The nanobody covered a mostly helical surface of its target, a DUF4936 family protein from Undibacterium. Two stretches of the target chain formed this surface, with nonpolar side chains lying among arginines on one and acidic residues on the other.

Target sequence: MDCYIYYKAPEASSRQVQVCVQRLFRYLLDHHAVMNNAPLQMPILQRRPESEHGVQTWMEVYRNIPENFAHLAQDAAIASGIIEFLVGDRRLEYFIDADGN

Starting nanobody: QVQLQESGGGLVQPGGSLRLSCAASGDISGILYMGWYRQAPGHQRELVAVKSRSGYTTYTESVKGRFTISRDNARKMVYLQMNSLKPEDTAVYYCNAFVIERRPGYDELYDYWGQGTQVTVSS

This is the structural model for those sequences.
Amino acid sequence: MDCYIYYKAPEASSRQVQVCVQRLFRYLLDHHAVMNNAPLQMPILQRRPESEHGVQTWMEVYRNIPENFAHLAQDAAIASGIIEFLVGDRRLEYFIDADGN
Amino acid sequence: QVQLQESGGGLVQPGGSLRLSCAASGDISGILYMGWYRQAPGHQRELVAVKSRSGYTTYTESVKGRFTISRDNARKMVYLQMNSLKPEDTAVYYCNAFVIERRPGYDELYDYWGQGTQVTVSS
Repeated sequence: MDCYIYYKAPEASSRQVQVCVQRLFRYLLDHHAVMNNAPLQMPILQRRPESEHGVQTWMEVYRNIPENFAHLAQDAAIASGIIEFLVGDRRLEYFIDADGN
Repeated sequence: QVQLQESGGGLVQPGGSLRLSCAASGDISGILYMGWYRQAPGHQRELVAVKSRSGYTTYTESVKGRFTISRDNARKMVYLQMNSLKPEDTAVYYCNAFVIERRPGYDELYDYWGQGTQVTVSS
């Protein structure tokens, strides 16, 4: 199962978003390895190429997430500082492969 | 620049309580969150508790239900109430502030740390 986390932030904060997400990924990688005795797959940060009214849309991509991922992701977001830069909510969506795997 | 000064560490028996305090001074207008980290010998510094400017909190799992972070914004203080202390809580505790600071051309993010205060829980 994969998780996609997306949100909006001001274009002026783009550098700060990237710094906070690096901190967020570090938190997840450190805590996942300790709790699950296996490393989390390296997460990816993407964004839409266009900016709408000075606001950018960002997406975090997580492959093969653990069962407790939503709680861990929320803790990581708080510890990273990312929440302080958002316009609106962080949203999570879950996907599996089209064949059910 | 932000300066942080911790107090309240010490020696305590298992099951006891301590309250850590941290005073923030200097240019505190950009503080995004304050919190506590700890480091035991041979371990990495780990997050204990954070309280964001927006009021969000998180705790490391091993301290949930026992530790409480609070802020006094009027006094520029953050506190960690530590109850039901265990030997594994023995560490140096560091106050932390995560700060956005204005720079010519763009703003930058910094972590500021106190000097640390020793907490020892001995059986």

Residues are numbered sequentially along each chain, not by an antibody scheme. Initially, CDR3 lay across target Arg15 to Arg23, while CDR1 and CDR2 covered target Asp75 to Phe85. All structures and outcomes were computed, with each verdict coming from a prediction of the interface and none from an experiment. Each mutant carried changes to the best nanobody so far, called the template, and was compared with it.

## Mutant 1

Ser52→Thr + Leu109→Glu altered a CDR2 serine that hydrogen-bonded to target Glu84 and a CDR3 leucine that rested against target Gln16 and Val19. Predicted binding was greatly reduced, and no reliable complex emerged. A carboxylate beside the target's valine may have been costly, although this pair alone could not separate the two changes.

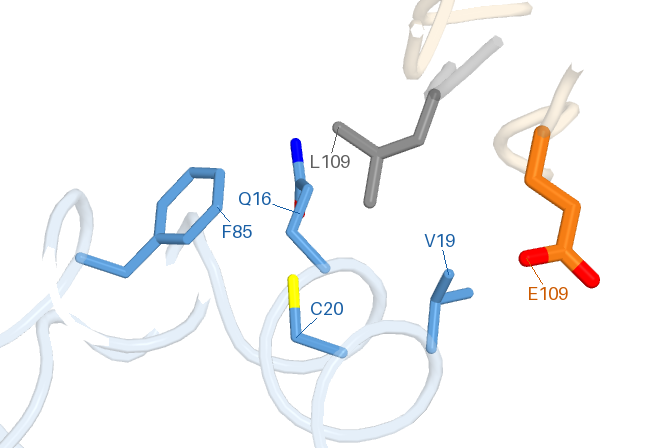
Leu109→Glu is shown with the old side chain in gray, the new one in orange, and target Gln16, Val19, Cys20 and Phe85 in blue. In every panel, a dashed line is a polar contact in that particular model; the discussion ignores those that don't recur across predictions.

## Mutant 2

In Phe98→Asn + Asp111→Arg, both in CDR3, the phenylalanine had covered target Cys20, Arg23 and Gly81, and the aspartate had formed a salt bridge with that arginine. The mutant was a poorer predicted binder. Its placement was uncertain, but losing a nonpolar contact and setting two positive charges together were plausible causes.

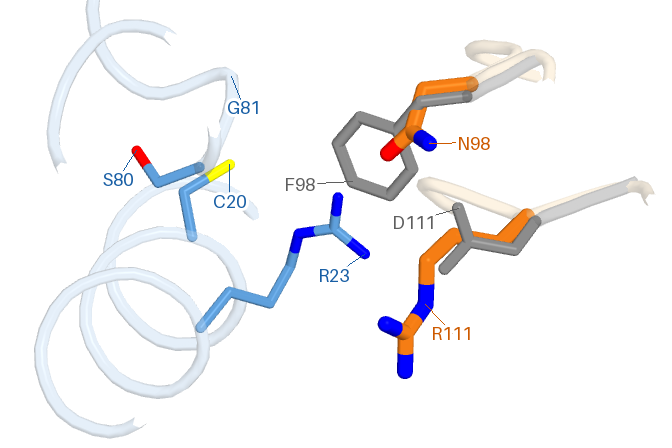
Phe98→Asn + Asp111→Arg is overlaid on the template's pose near target Cys20, Arg23 and Gly81.

## Mutant 3

Leu109→Asn + Asp111→Trp replaced the leucine next to target Gln16 and Val19 and the aspartate paired with target Arg23. The mutant underperformed badly in silico and could not be placed with confidence. Asparagine probably matched the valine poorly, and tryptophan offered the arginine no opposite charge.

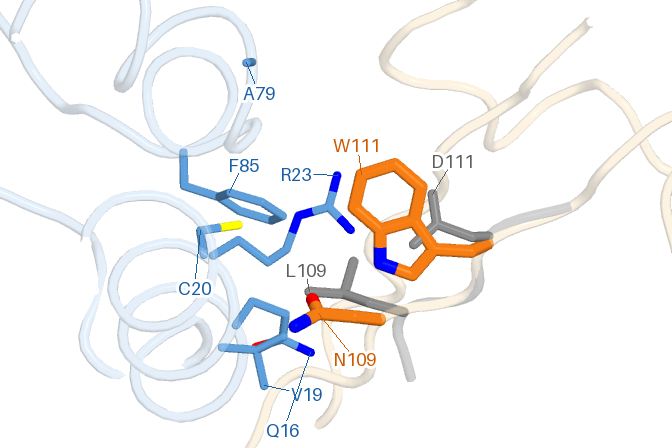
Leu109→Asn + Asp111→Trp is superimposed on the template's pose beside target Gln16, Val19 and Arg23.

## Mutant 4

Tyr56→Gly changed a CDR2 residue whose ring lay against target Ile78 and Ile83. This was predicted to diminish binding sharply, and the model gave no dependable arrangement. Glycine presumably left both isoleucines uncovered and may also have made the loop more flexible.

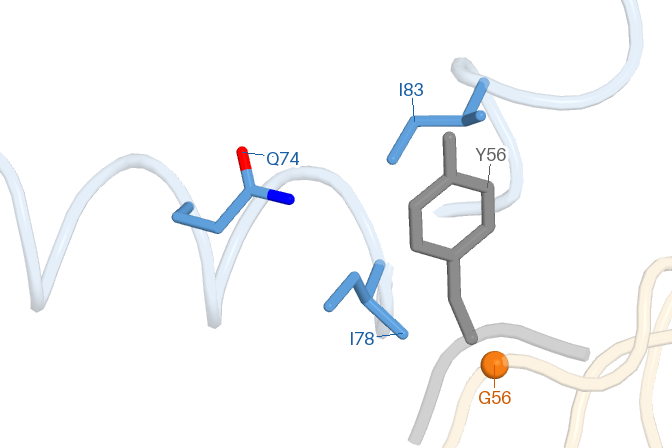
Tyr56→Gly is laid onto the template's pose with target Gln74, Ile78 and Ile83.

## Mutant 5

Phe98→Asp + Asp111→Trp exchanged the ring over target Cys20, Arg23 and Gly81, along with that arginine's salt-bridge partner. Predicted binding fell steeply, leaving the geometry unresolved. An acid at binder position 98 apparently could not stand in for the one at 111, perhaps because partly burying a charge is costly.

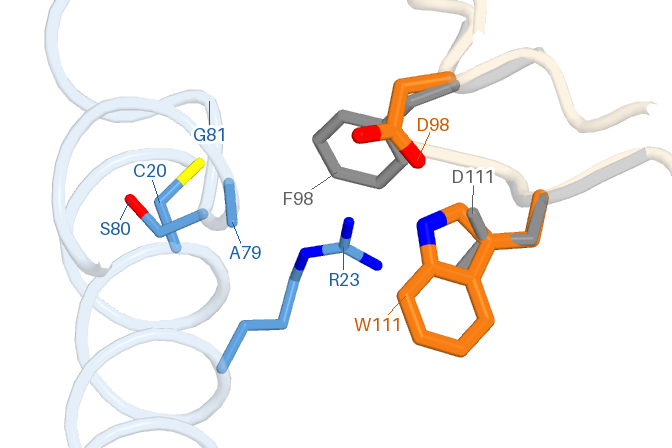
Phe98→Asp + Asp111→Trp is overlaid on the template's pose around target Cys20, Arg23 and Gly81.

## Mutant 6

Leu32→Asn + Ile100→Leu involved two neighbours of target Phe85: the CDR1 leucine also touched target Glu84, and the CDR3 isoleucine target Gln16. The result was a much poorer predicted binder with no trustworthy pose. Either the polar amide or the altered branching could have disturbed packing around the target's aromatic ring.

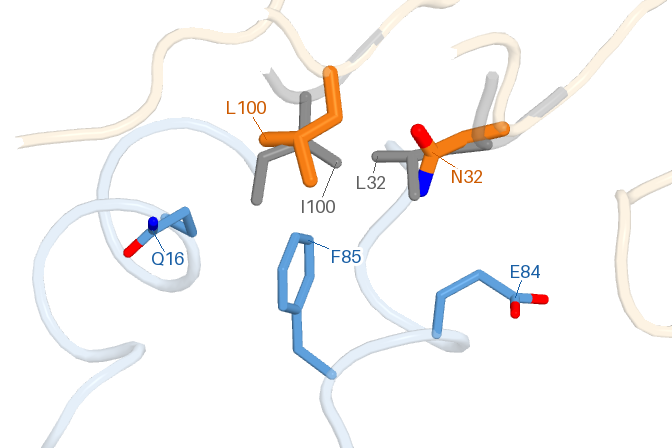
Leu32→Asn + Ile100→Leu appears with target Gln16, Glu84 and Phe85.

## Mutant 7

Tyr33→Trp + Ser52→Arg replaced a CDR1 tyrosine and the serine bonded to target Glu84. The tyrosine had sat on target Ala79 and Gly81, hydrogen-bonding to target Arg23 and the Ala79 backbone. Predicted binding was strongly reduced. No convincing complex was found, but both larger side chains may have crowded the site, and tryptophan lacks the tyrosine's hydroxyl.

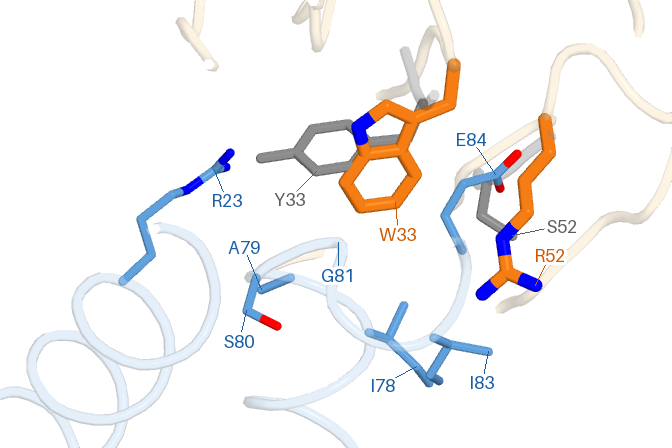
Tyr33→Trp + Ser52→Arg is drawn among target residues including Arg23, Ala79, Gly81 and Glu84.

## Mutant 8

Before Thr57→Ala + Glu108→Tyr, the CDR2 threonine only grazed target Ile78, while the CDR3 glutamate formed a salt bridge with target Arg15. This mutant underperformed by a wide margin in silico, and its position on the target was uncertain. The charge pair may have mattered in the starting pose, though tyrosine's bulk or an effect of alanine on CDR2 could also have been responsible.

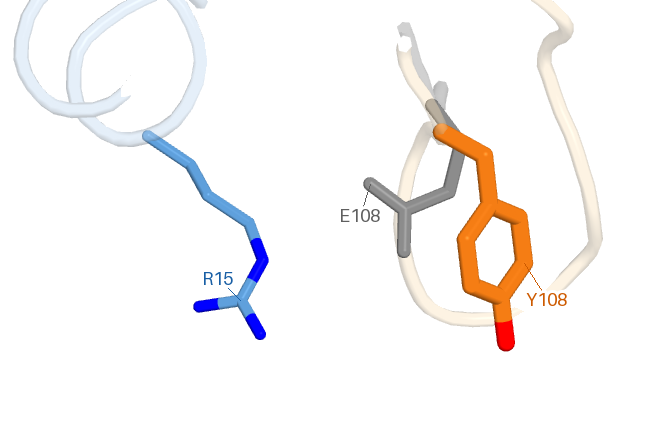
Glu108→Tyr is shown beside target Arg15.

## Mutant 9

Ser52→Thr alone modified the CDR2 residue that hydrogen-bonded to target Glu84. It was predicted to boost binding greatly, and the mutant became the template. Threonine kept the bond, and its extra methyl group may have steadied the hydroxyl or filled a small gap. This pointed to Leu109→Glu as the likely liability in mutant 1.

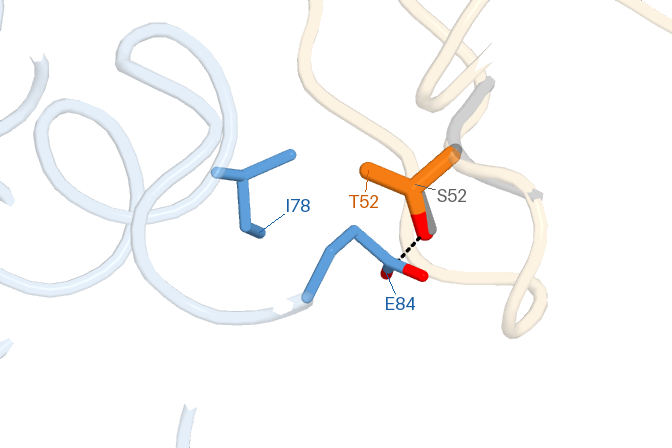
Ser52→Thr appears with target Ile78 and Glu84.

## Mutant 10

Arg53→Tyr + Phe98→His altered a CDR2 arginine salt-bridged to target Glu84 and the ring covering target Cys20, Arg23 and Gly81. The mutant was a far poorer predicted binder and gave no reliable structure. The missing charge, the more polar histidine ring, or both could have accounted for this.

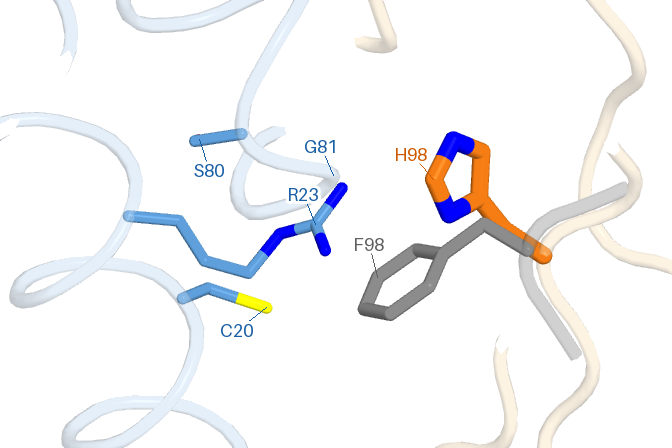
Phe98→His is superimposed on the template's pose near target Cys20, Arg23 and Gly81.

## Mutant 11

Tyr56→Arg + Gly105→Asp changed the tyrosine on target Ile78 and Ile83 and a CDR3 glycine with no persistent target contact. Predicted binding was greatly reduced. Binder Arg56 only brushed target Ile83, and Asp105 found no steady partner. Binder Val50 gained contact with target Ile78, but Thr52 and Ser54 lost their hydrogen bonds to target Glu84, and Ile100 left target Gln16. Replacing the flexible glycine may have reshaped CDR3, although neither change was tested alone.

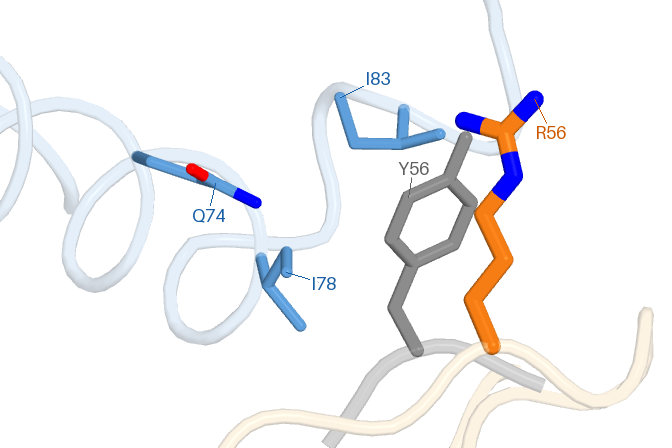
Tyr56→Arg is drawn with target Gln74, Ile78 and Ile83.

## Mutant 12

Tyr56→Arg + Phe98→Leu replaced two aromatic residues, one on target Ile78 and Ile83, the other on target Cys20, Arg23 and Gly81. The mutant outperformed the template in silico, and both changes were carried forward.

Binder Arg56 lay against target Ile83, Leu98 lay against target Arg23, and the nanobody shifted. In its framework, Gln44 reached target His31 and Val34, and the Arg45 backbone hydrogen-bonded to that histidine. Target Glu84 lost its contact with binder Leu32 and its salt bridge with Arg53, and target Asp75 lost its hydrogen bond to binder Thr58. The smaller, still nonpolar leucine may have permitted a pose that suited Arg56, whose effect seemed to depend on the accompanying change.

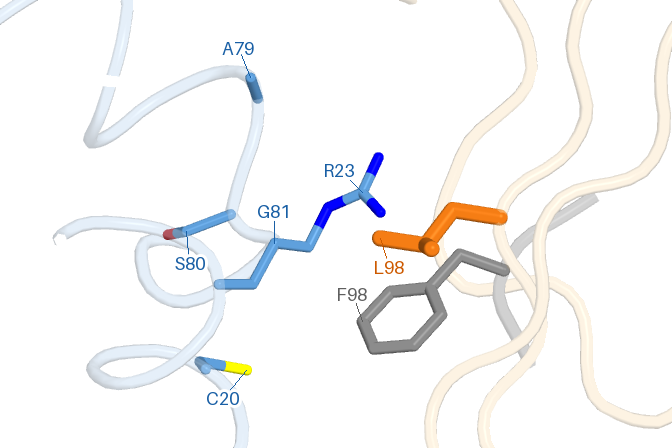
Phe98→Leu is shown among target residues including Cys20, Arg23 and Gly81.

## Mutant 13

Tyr33→Val + Thr52→His exchanged the tyrosine bonded to target Arg23 and the Ala79 backbone, and the threonine bonded to target Glu84. Predicted binding was reduced. Binder Val33 touched target Glu84, while His52 hydrogen-bonded to it and met target Ile78 and Ile83. Binder Leu32, Tyr37 and Arg53 gained contacts, but Ser54 lost its bonds to target Glu84 and Arg56 left target Ile83. The gains apparently did not offset these losses and the missing tyrosine bonds.

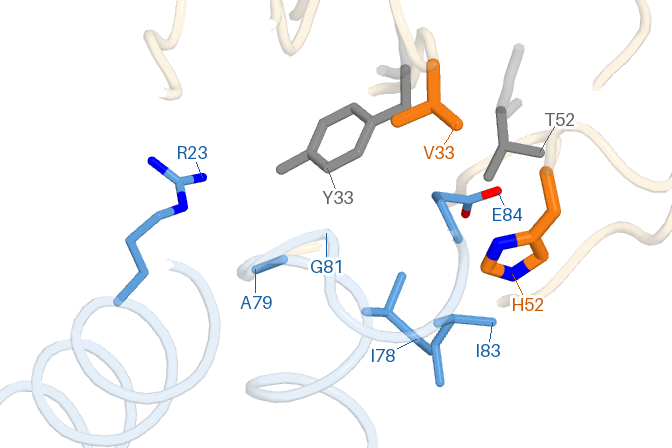
Tyr33→Val + Thr52→His appears among target residues including Arg23, Ala79, Ile83 and Glu84.

## Mutant 14

Arg53→Lys + Thr58→Gly changed two CDR2 residues, the arginine now at the fringe of target Glu84 and the threonine resting on target Ile78. This was a better predicted binder and became the template. Both new residues made only glancing contacts, but binder Leu32 settled against target Gly81 and Glu84, and framework Leu47 against target Ala79. Smaller side chains may have let neighbouring surfaces close up, though neither change could be credited separately.

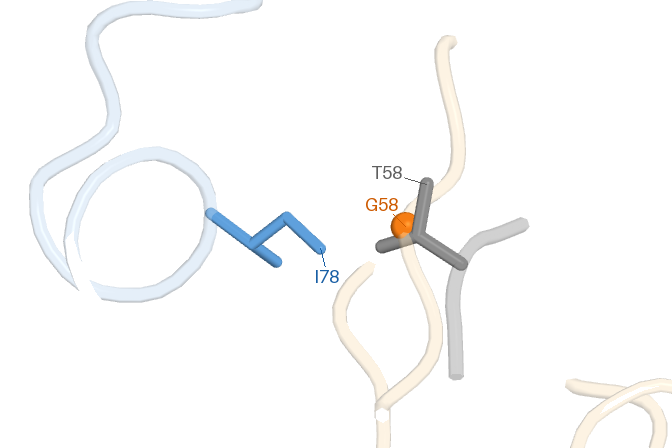
Thr58→Gly is shown next to target Ile78.

## Mutant 15

In Ser54→Asn + Glu108→Val, the CDR2 serine had bonded to target Glu84 through both backbone and side chain, and the glutamate by now only skimmed target Val19. Predicted binding was essentially unchanged, so the template was retained. Binder Asn54 kept both bonds and added one to the target Glu84 backbone, while Arg56 lost its own bond there, possibly an even trade. Binder Val108 remained peripheral, and Arg102 came near the like charge of target Arg15.

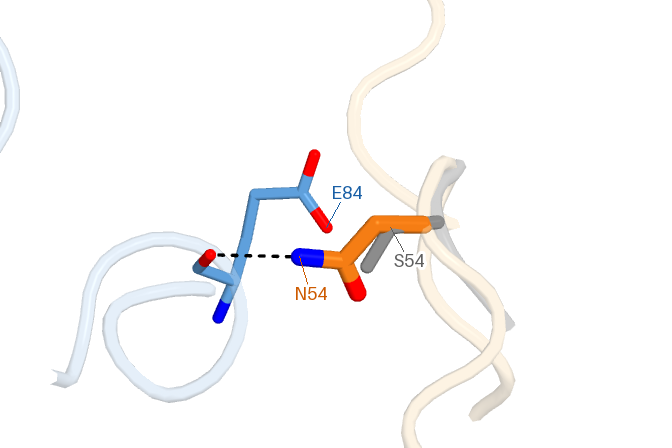
Ser54→Asn is drawn beside target Glu84.

## Mutant 16

Ile100→Leu + Glu108→Ala altered the isoleucine against target Gln16 and the glutamate at the edge of target Val19. The mutant roughly matched the template in silico and was not adopted. Both contacts persisted, suggesting that these positions were tolerant in this pose. Leu32→Asn thus became the likelier problem in mutant 6, although the template had since changed.

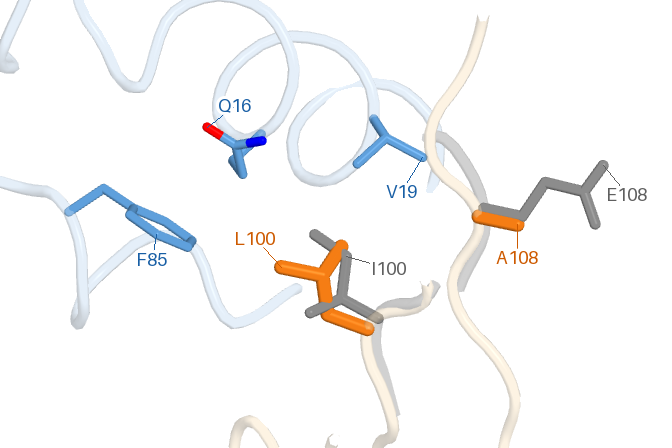
Ile100→Leu + Glu108→Ala appears with target Gln16, Val19 and Phe85.

## Mutant 17

Lys53→Tyr replaced a lysine in slight contact with target Glu84. Predicted binding stayed about level, and the lysine was kept. Tyrosine was equally peripheral, so this pose seemed not to need a positive charge there. That cast suspicion on Phe98→His in mutant 10, though binder Arg53 had still formed a salt bridge in that earlier template.

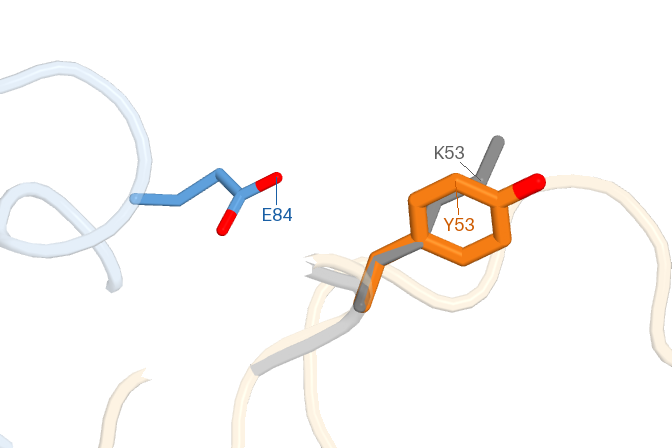
Lys53→Tyr is shown near target Glu84.

## The resulting design

Mutant 14 was the best design overall and a far better predicted binder than the starting nanobody. It carried Ser52→Thr + Arg53→Lys + Tyr56→Arg + Thr58→Gly + Phe98→Leu, and its interface was modelled with confidence.

Final nanobody: QVQLQESGGGLVQPGGSLRLSCAASGDISGILYMGWYRQAPGHQRELVAVKTKSGRTGYTESVKGRFTISRDNARKMVYLQMNSLKPEDTAVYYCNALVIERRPGYDELYDYWGQGTQVTVSS

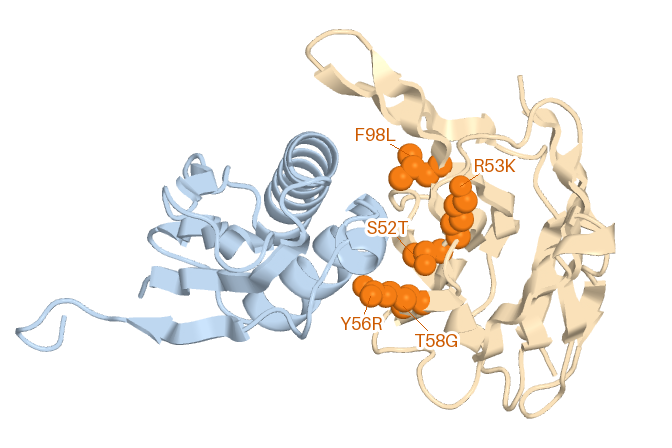
The whole final complex is shown with the target in pale blue, the binder in pale orange, and side chains that differ from the start as orange spheres.

## What the predictions favored

The predictions favored compact hydrogen-bonding residues around target Glu84: threonine at binder position 52, the only change shown to help alone, and serine or asparagine at 54. Binder position 56 appeared to need a large side chain over target Ile83. Arginine, which arrived with Leu98, served there and ultimately bonded to the backbone of target Ile83, Glu84 and Leu86.

Around target Arg23, the favored binder residues were Tyr33, Asp111 and a nonpolar residue at 98. Binder Leu32 and Leu109 provided nonpolar cover for target Phe85 and Val19, respectively, and framework Gln44, Arg45 and Leu47 broadened the interface. Glycine at 58 was favored together with Lys53, while positions 53, 100 and 108 tolerated the substitutions tried in the final pose.

The predictions argued against polar or charged residues at binder positions 32, 98 and 109, bulky residues at 52, glycine at 56, and replacing Tyr33 or Asp111. Except for glycine at 56, these cautions rested on paired changes and remained inferences.